# Side-chain swaps in an antibody Fv against a Bacillaceae DUF2533 family protein

Target, a DUF2533 family protein from Bacillaceae: MSVHLQIADQIKKHRQAQKQFQQMDQKREAAIEKAVSEAKQGKPFTTTAINRITEEMNQLAKLYQLPTRKLVTVEMVKTYALRMQK

Starting Fv, numbered sequentially along each chain: VH: QVQLVESGGGVVRPGRSLRLSCAASGFTFSSSDMNWVRQAPGKGLEWVAYIKKGGSEKYYRDSVKGRFTISRDDSKNTLYLQMNSLRTEDTAVYYCARLVFFMFYEWPSPDPGDVWGLGTTVTVSS VL: DIVMTQSPLSLSVTPGEPASISCRSSQSLTRKSGQTFLDWYLQKPGHSPQLLIYLASNRFSGVPDRFSGSGSGTEYTLKISRVEAEDVGVYYCMQSLRNRITFGQGTKLEIK

Here is the predicted structure of the unmutated complex.
């Protein structure tokens, strides 16, 4: 494989990883919003689904030097949900 | 690397309009609730407006409600404040700020928690 | 709106001595679940504000351990165990319980 083709392949793989990371981040945001909504309503919730996505994102981030994401605790969700209330 | 940069300030006469912009970088702007906070010369901090991520909720201090509009363009990582019917008491440095601590983001250095811009100056005088 | 009242409004402290700043709210900032939406900011001369203490008692990352916050309900205190020259500026308490954020009037800390 020529140097030209190797560089093009590396760029393509990095762009694919960025797209995958963005798609996972959107899913993570949706899971966070669901947990926040449940916390606002006083319903039980967990952060397990959020953190499975977070861990997958962090694995990809380490391979392609993308930003990592913070694991989300129940207390973080409660604090965000209970701030700035009407 | 986390940064907010305000622009659009200036000197205007009462009754005129200005639009402030705030360019965000180094964090996930589209997932952040954002605020404008102002400070009149020699005075304390005064919260002006809030916009939730996604733009679905907006709140204003009473003295600006109906005159100011907060908005965001997540594709440009930019926060806006449209200021209409400006009054002399609106004279201040305007800060763009992410005041909500405990955001669900990466741990870059520096800490991605609370973020303030350097401010842009608005002077309303006859 | 929740009124935030700071005292004193001005404080002159000899370096190495302690300082204490009070903040009182017109309504409790503490939710039934225990969260208290009171934050402390420092604005150094010529700079934008910076977070010191969040949720009444938690030091923000990089804030020296000589800063501590305490309180619940309607009364809060920021303490500096040994004031240093770099601590000069205006200190603000802020509530974010309701959807209209309010600040205290500020407390100016000077060295003397």
């Amino acid at each position: 494989m020529s140097v030209h083709l190797q560089i093009a392949d590396q760029i393509k793989k990095h762009r694919q990883a960025q797209k995958q990371f963005q798609q996972m981040d959107q899913k993570r945001e949706a899971a966070i919003e669901k947990a926040v909504s449940e916390a606002k309503q006083g319903k039980p919730f967990t952060t397990t689904a959020i953190n499975r996505i977070t861990e997958e994102m962090n694995q990809l981030a380490k391979l392609y030097q993308l930003p990592t994401r913070k694991l989300v605790t129940v207390e973080m969700v409660k604090t965000y949900a209970l701030r700035m209330q009407k | 690397q986390v940064q907010l940069v305000e622009s659009g300030g200036g000197v205007v006469r009462p009754g005129r309009s200005l639009r402030l912009s705030c360019a965000a970088s180094g964090f996930t702007f589209s997932s952040s609730d954002m605020n404008w906070v102002r400070q009149a010369p020699g005075k304390g901090l005064e919260w002006v407006a809030y916009i939730k991520k996604g733009g679905s909720e907006k709140y204003y201090r009473d003295s600006v409600k109906g005159r100011f509009t907060i908005s965001r363009d997540d594709s440009k990582n930019t926060l806006y404040l449209q200021m209409n019917s400006l009054r002399t008491e609106d004279t201040a440095v305007y800060y763009c700020a992410r005041l909500v601590f405990f955001m669900f983001y990466e741990w870059p250095s520096p800490d991605p928690g609370d973020v303030w811009g350097l401010g842009t100056t608005v002077t309303v005088s006859s | 709106d929740i009124v935030m009242t700071q005292s004193p409004l001005s404080l002159s402290v000899t370096p190495g001595e302690p300082a204490s700043i009070s903040c009182r709210s017109s309504q409790s900032l503490t939710r039934k679940s225990g969260q208290t939406f009171l934050d402390w900011y420092l604005q150094k001369p010529g700079h934008s504000p910076q977070l010191l203490i969040y949720l009444a008692s938690n030091r923000f990352s990089g804030v020296p351990d000589r800063f501590s916050g305490s309180g619940s309900g309607t009364e809060y205190t920021l303490k500096i165990s040994r004031v240093e020259a770099e601590d000069v500026g205006v200190y603000y308490c802020m509530q974010s319980l309701r959807n209209r954020i309010t600040f205290g009037q500020g407390t100016k800390l000077e060295i003397k």

All structures and binding effects below were computed, and would need experiments to confirm them.

## Light-chain S96->D

The light-chain S96->D mutant was predicted to engage the target far less strongly than the parent sequence, here the starting Fv. Serine had rested against target R83, hydrogen-bonded to it, and paired backbones with target M84. The mutant could not be placed reliably on the target, so its contacts were unknown. Since light-chain D39 already formed a salt bridge with target R83, another carboxylate may have been costly to bury there. The swap was dropped.

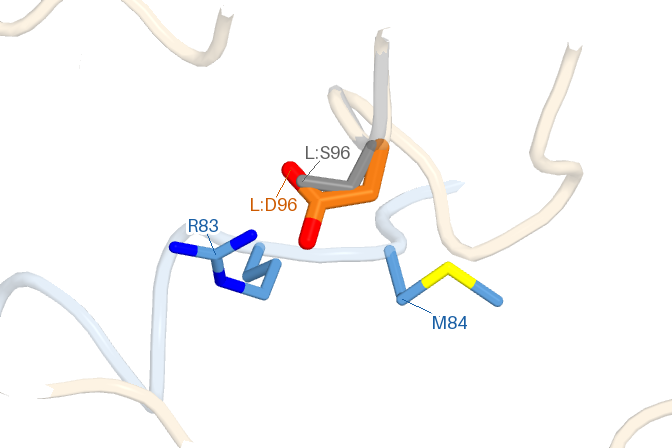
Light-chain S96->D laid onto the parent's pose near target R83 and M84, with the old side chain gray, the new one orange and target residues blue. Each close-up shows one of several predicted models, with close polar atoms joined by dashes; only those that persist from model to model count as bonds in the text.

## Light-chain N99->V

For predicted binding, light-chain N99->V was beneficial. Asparagine had shared a backbone hydrogen bond with target Q85 and leaned on K86. The pose shifted, and valine made its backbone bond to target R83 while lying against R83 and M84, whose long side chains plausibly suited a nonpolar neighbour.

Heavy-chain K52 and E57 gained salt bridges to target E33 and K40, respectively, and heavy-chain F101 met target Y80. Heavy-chain D33 lost its hold on that tyrosine, and light-chain R31 its bond to the target L82 backbone. The benefit may have come from this whole rearrangement. The mutant became the parent sequence.

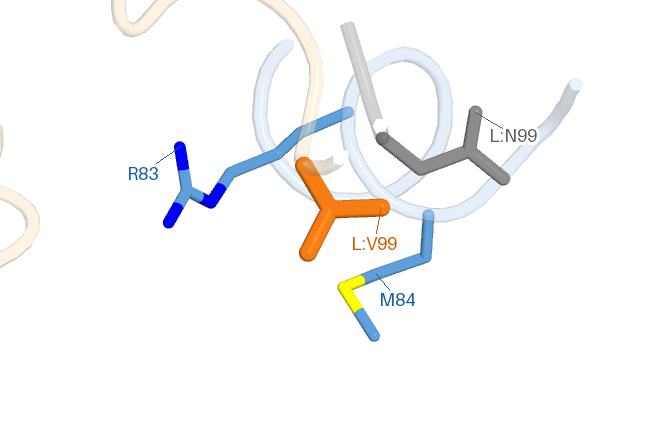
Light-chain N99->V beside target R83 and M84, with the old binder laid onto the new pose.

## Heavy-chain W107->S

The affinity of the heavy-chain W107->S mutant was estimated to be close to that of the parent sequence. This CDR-H3 tryptophan had no lasting target contact, and serine only grazed target P67 and T68, suggesting that the large ring contributed little. Among changes elsewhere, heavy-chain F104 gained a backbone bond with target K70, while heavy-chain M103 left target Y80. The swap was not adopted.

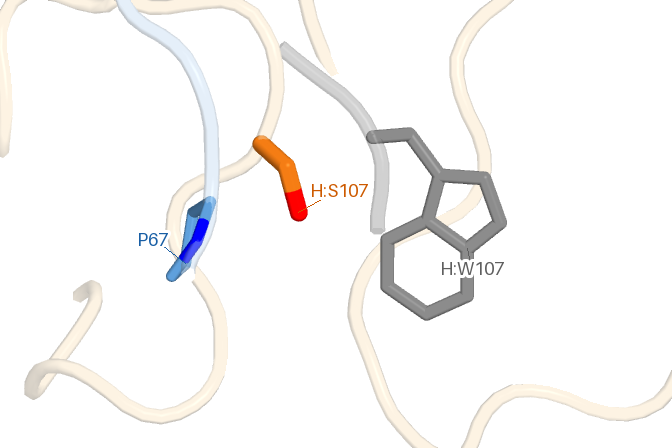
Heavy-chain W107->S near target P67.

## Light-chain F37->S

With light-chain F37->S, predicted affinity was sharply lowered relative to the parent sequence. The CDR-L1 phenylalanine had pressed against target T79, whereas serine made no stable contact. Light-chain R31 also lost its hydrogen bond to target T79, and heavy-chain M103 its contact with target Y80. The ring probably both covered this part of the helix and supported nearby binder residues. Phenylalanine stayed.

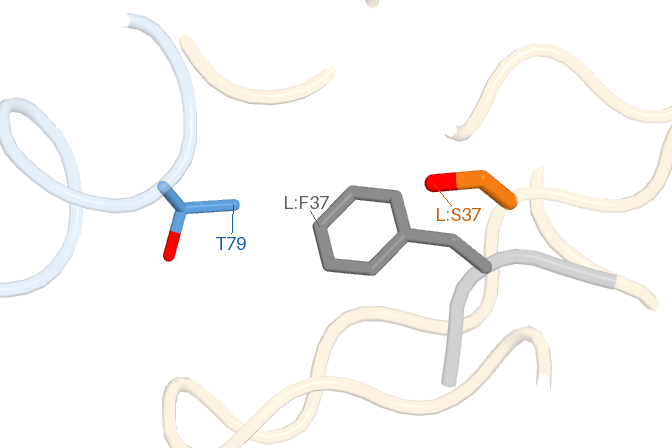
Light-chain F37->S beside target T79.

## Heavy-chain F104->N with light-chain S96->T and R100->E

The mutant combining heavy-chain F104->N with light-chain S96->T and R100->E was modelled as engaging the target less strongly than the parent sequence. Heavy-chain F104 had nestled among target I32, V72, M76 and Y80, a hydrophobic patch that asparagine failed to hold. Light-chain T96 preserved the backbone hydrogen bond to target R83. Light-chain R100 had lain against target K86 despite their like charges, and glutamate only brushed target R83.

Losing the aromatic ring seemed the likeliest cause, although the swaps were not tested separately. None was kept.

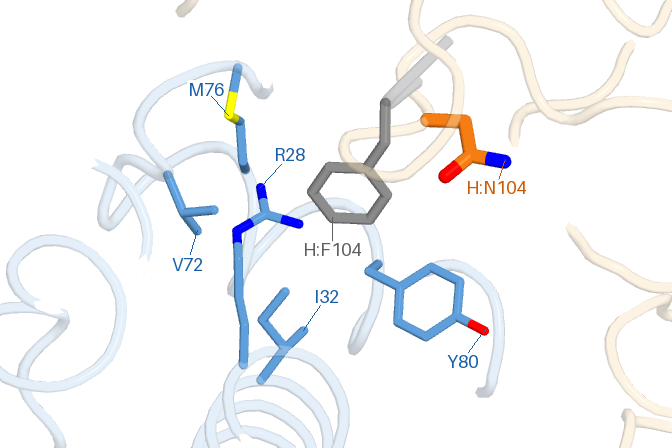
Heavy-chain F104->N among target R28, I32, V72, M76 and Y80.

## Light-chain K32->T

As far as computed binding went, light-chain K32->T was neutral. Lysine had rested against target E75 without forming a salt bridge, and threonine hydrogen-bonded to the same glutamate. One modest interaction apparently replaced another, and the parent sequence was unchanged.

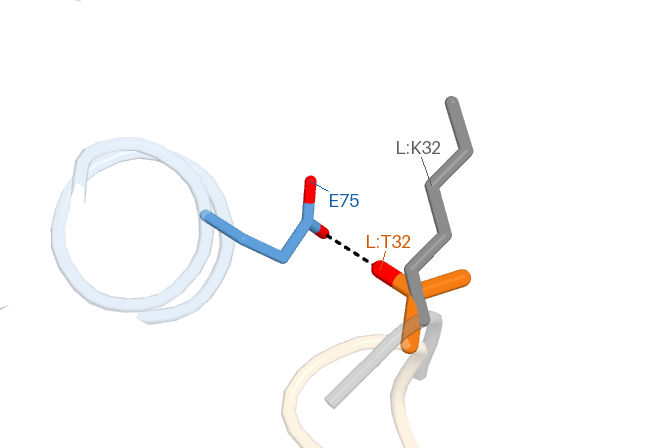
Light-chain K32->T next to target E75.

## Heavy-chain Y105->N

The estimated affinity of the heavy-chain Y105->N mutant was lower than that of the parent sequence. Tyrosine had only skimmed target K70, while asparagine hydrogen-bonded to target R28 and R69 and sat against the latter. These added contacts did not explain the decline. The ring may have helped to shape CDR-H3, and tyrosine was retained.

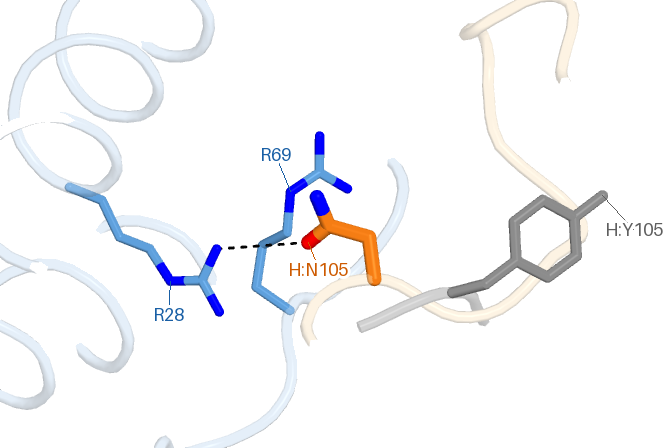
Heavy-chain Y105->N with target R28 and R69.

## Heavy-chain K52->H

Heavy-chain K52->H was neutral for predicted binding. The CDR-H2 lysine's salt bridge with target E33 gave way to a hydrogen bond from histidine, which also touched target M84. That contact may have offset the lost charge pairing. The parent sequence kept lysine.

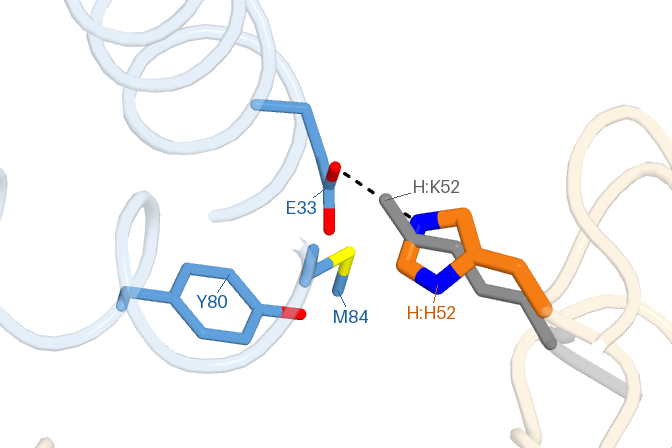
Heavy-chain K52->H near target E33, Y80 and M84.

## Light-chain V99->I

Light-chain V99->I neither raised nor lowered the expected affinity appreciably. Like valine, isoleucine paired backbones with target R83 and lay against both R83 and M84. Either branched hydrophobic side chain seemed to fit, with no evident return on the extra carbon. Valine stayed.

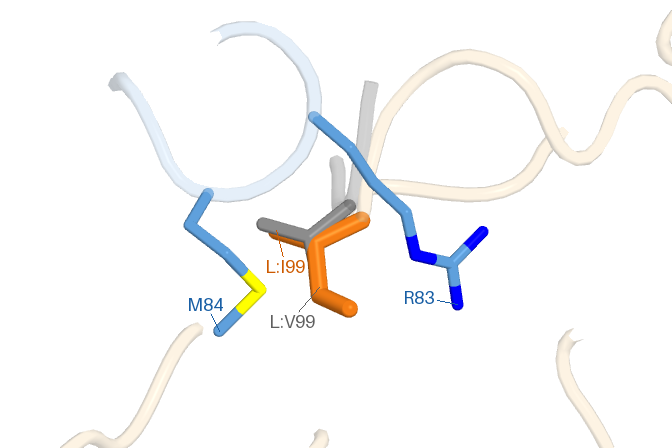
Light-chain V99->I beside target R83 and M84.

## Heavy-chain P112->E

The heavy-chain P112->E mutant was predicted to engage the target more strongly than the parent sequence. Proline had made no persistent contact, whereas glutamate formed a salt bridge with target R69. It also approached the acidic target D25, but the attraction presumably outweighed that repulsion.

Removing proline may also have let CDR-H3 settle differently: heavy-chain F104 gained a backbone bond with target K70, and heavy-chain M103 left target Y80. Both changes had accompanied the neutral heavy-chain W107->S swap too, which made the salt bridge the more persuasive explanation. The mutant became the parent sequence.

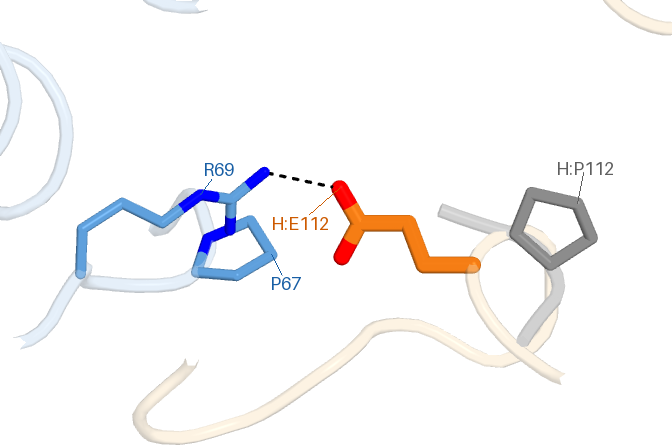
Heavy-chain P112->E near target P67 and R69, with the old binder laid onto the new pose.

## Heavy-chain M103->I

In terms of modelled binding, heavy-chain M103->I was neutral. Methionine and isoleucine both sat against target M76 and T79, so this helical surface appeared to accept a flexible chain or a branched one. The swap was not carried forward.

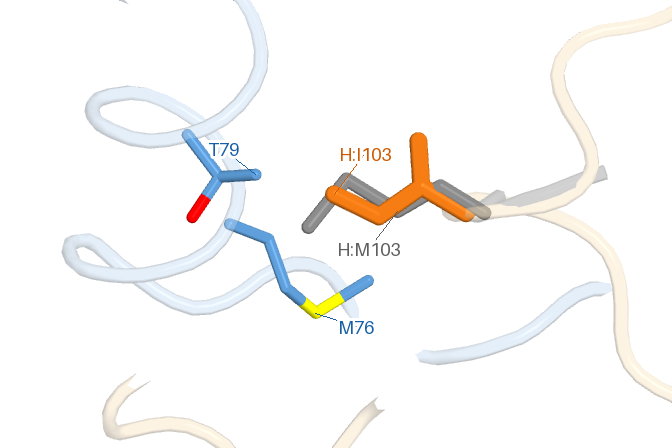
Heavy-chain M103->I beside target M76 and T79.

## Heavy-chain F101->L

The affinity of the heavy-chain F101->L mutant was estimated to be higher than that of the parent sequence. Leucine contacted target Y80 and R83 just as phenylalanine had, so its own partners did not account for the gain. Elsewhere, light-chain R98 settled against target R83 and Q85, while hydrogen bonds were lost between heavy-chain Y59 and target M84 and between light-chain S96 and target R83. The smaller side chain may have allowed a closer fit around that target arginine. Leucine entered the parent sequence.

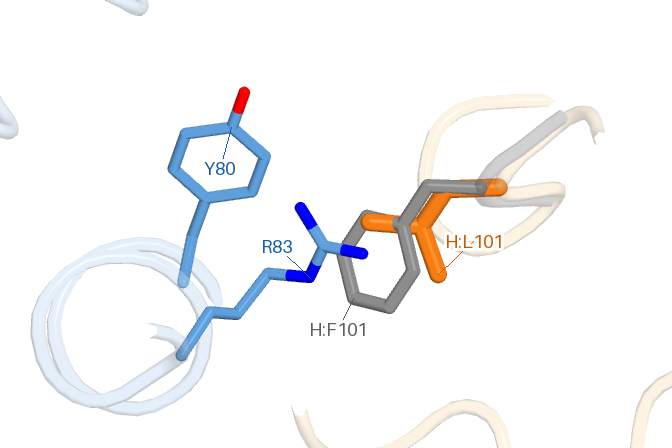
Heavy-chain F101->L with target Y80 and R83.

## Heavy-chain M103->Q and W107->S with light-chain R31->Q

With heavy-chain M103->Q and W107->S plus light-chain R31->Q, predicted affinity was raised relative to the parent sequence. Heavy-chain M103 had touched target M76, T79 and Y80; glutamine kept the M76 contact and hydrogen-bonded to that residue's backbone. Heavy-chain W107 had merely grazed target P67 and T68, whereas serine bonded to T68 through both backbone and side chain. Light-chain Q31 stayed against target T79 without arginine's hydrogen bond, and heavy-chain E106 gained contact with target K70.

Closer pairing of CDR-H3 with the target loop was a plausible cause. However, W107->S alone had been neutral in an earlier parent, and no single swap could be credited. All three were carried forward.

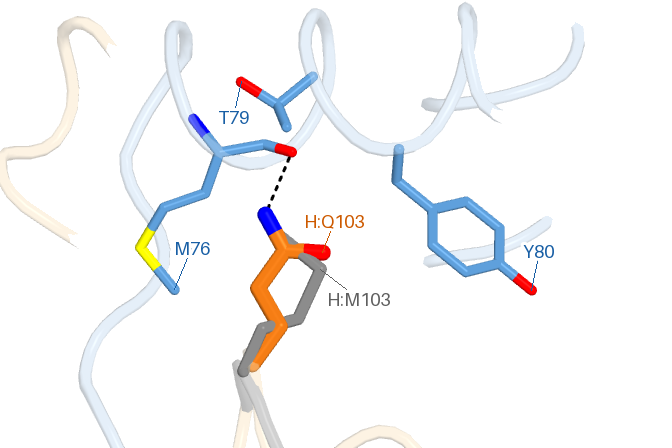
Heavy-chain M103->Q near target M76, T79 and Y80.

## Heavy-chain E106->L

The heavy-chain E106->L mutant was computed to engage the target about as strongly as the parent sequence. Leucine preserved the backbone bond with target T68 and still lay along T68, R69 and K70. The salt bridge to target K70 disappeared, as did the bond from light-chain R98 to the target L82 backbone. Backbone pairing and surface coverage seemed to matter more here than charge. Glutamate stayed.

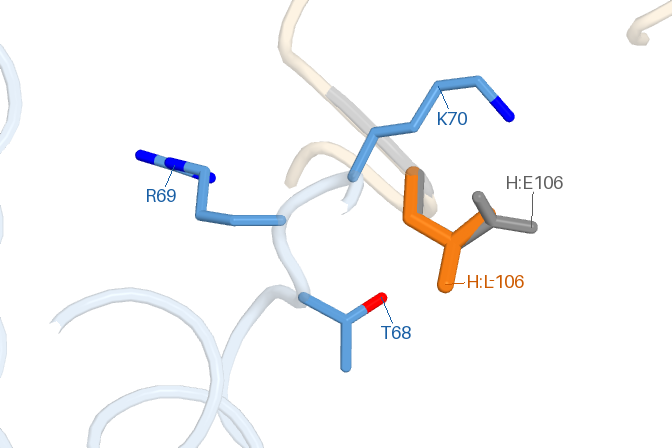
Heavy-chain E106->L alongside target T68, R69 and K70.

## Heavy-chain Y105->D

For predicted binding, heavy-chain Y105->D was detrimental. In this parent sequence tyrosine lay against target R69, and aspartate replaced that contact with a salt bridge. Heavy-chain S109 lost touch with target P67, and light-chain R98 lost its bond to the target L82 backbone. As with asparagine, a short polar side chain found a partner yet fared worse, suggesting that the ring's bulk or its influence on loop shape mattered more. The swap was dropped.

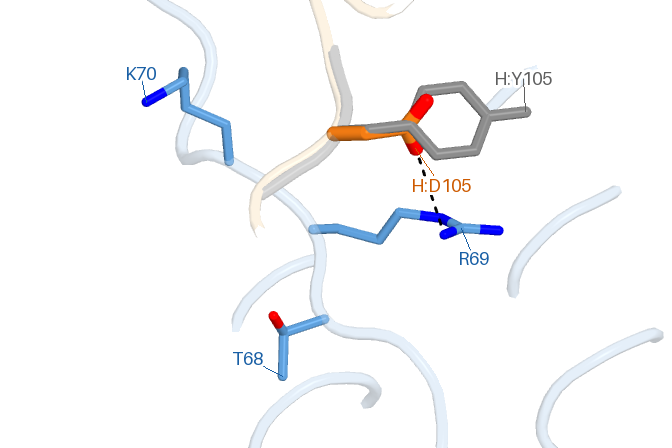
Heavy-chain Y105->D near target T68, R69 and K70.

## Light-chain S33->T

The estimated affinity of the light-chain S33->T mutant was close to that of the parent sequence. Serine had hardly reached target E75 and M76, and threonine met both more fully. Neighbouring light-chain K32 lost its contact with target E75, however, so CDR-L1 may simply have redistributed its grip. Serine was retained.

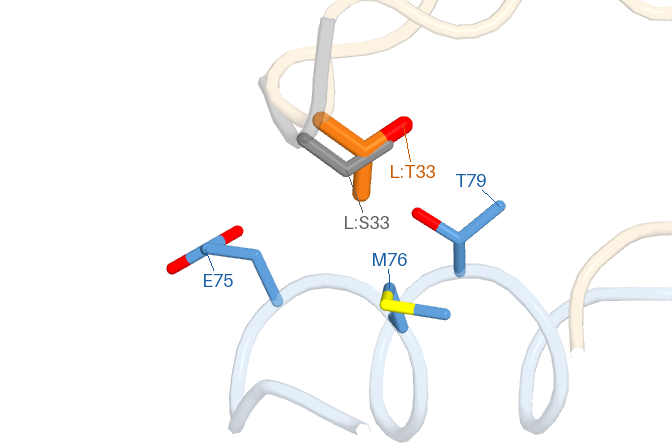
Light-chain S33->T with target E75, M76 and T79.

## Heavy-chain Y59->R

Heavy-chain Y59->R left predicted affinity about level with that of the parent sequence. Tyrosine had leaned on target M84, and arginine hydrogen-bonded to its backbone instead. Heavy-chain Y50 and E57 moved against that methionine, and light-chain S96 regained its backbone bond to target R83. Salt bridges from heavy-chain E57 and D62 to target K40 and K86, respectively, were lost, along with the bond from light-chain R98 to target L82. The changes apparently cancelled, and the swap was not kept.

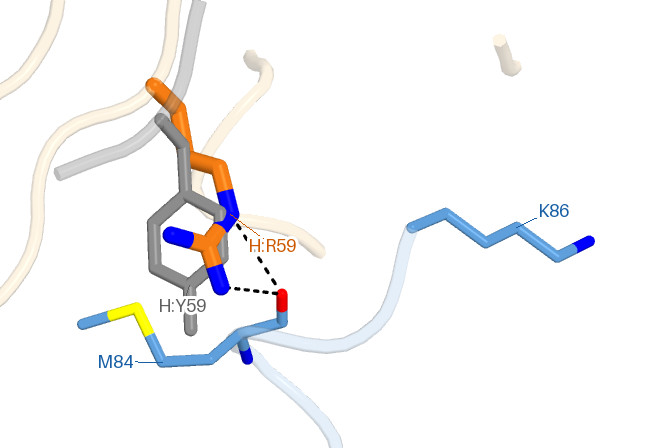
Heavy-chain Y59->R beside target M84 and K86.

## The resulting Fv

The best design carried heavy-chain F101->L, M103->Q, W107->S and P112->E with light-chain R31->Q and N99->V. It was predicted to bind far better than the starting Fv, and its interface was modelled with confidence.

Its sequence: VH: QVQLVESGGGVVRPGRSLRLSCAASGFTFSSSDMNWVRQAPGKGLEWVAYIKKGGSEKYYRDSVKGRFTISRDDSKNTLYLQMNSLRTEDTAVYYCARLVLFQFYESPSPDEGDVWGLGTTVTVSS VL: DIVMTQSPLSLSVTPGEPASISCRSSQSLTQKSGQTFLDWYLQKPGHSPQLLIYLASNRFSGVPDRFSGSGSGTEYTLKISRVEAEDVGVYYCMQSLRVRITFGQGTKLEIK

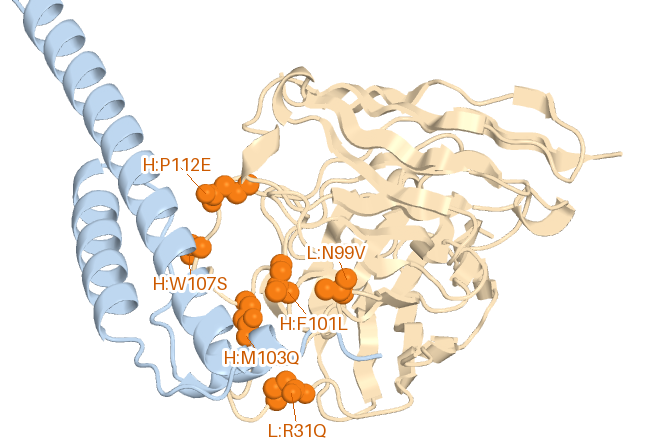
The whole final complex, with the target pale blue, the binder pale orange and side chains that differ from the start as orange spheres.

## What the predictions favored

Along the target helices, the predictions favored hydrophobic coverage: light-chain F37 on target T79, leucine over phenylalanine at heavy-chain 101 beside target Y80 and R83, and heavy-chain F104 among target I32, V72, M76 and Y80, though that ring was only replaced in a combined mutant. Light-chain 99 suited valine or isoleucine against target R83.

Along the target loop from P67 to K70, they favored glutamate at heavy-chain 112 and tyrosine at heavy-chain 105, both facing target R69, with heavy-chain 106 and 107 pairing backbones with target T68. Heavy-chain Q103 and S107 and light-chain Q31 were supported only as a set. Heavy-chain 52, 59 and 106 and light-chain 32 and 33 tolerated the alternatives tried.

The swaps to avoid, on these predictions, were aspartate at light-chain 96, serine at light-chain 37, and asparagine or aspartate at heavy-chain 105, where new polar bonds did not make up for losing tyrosine.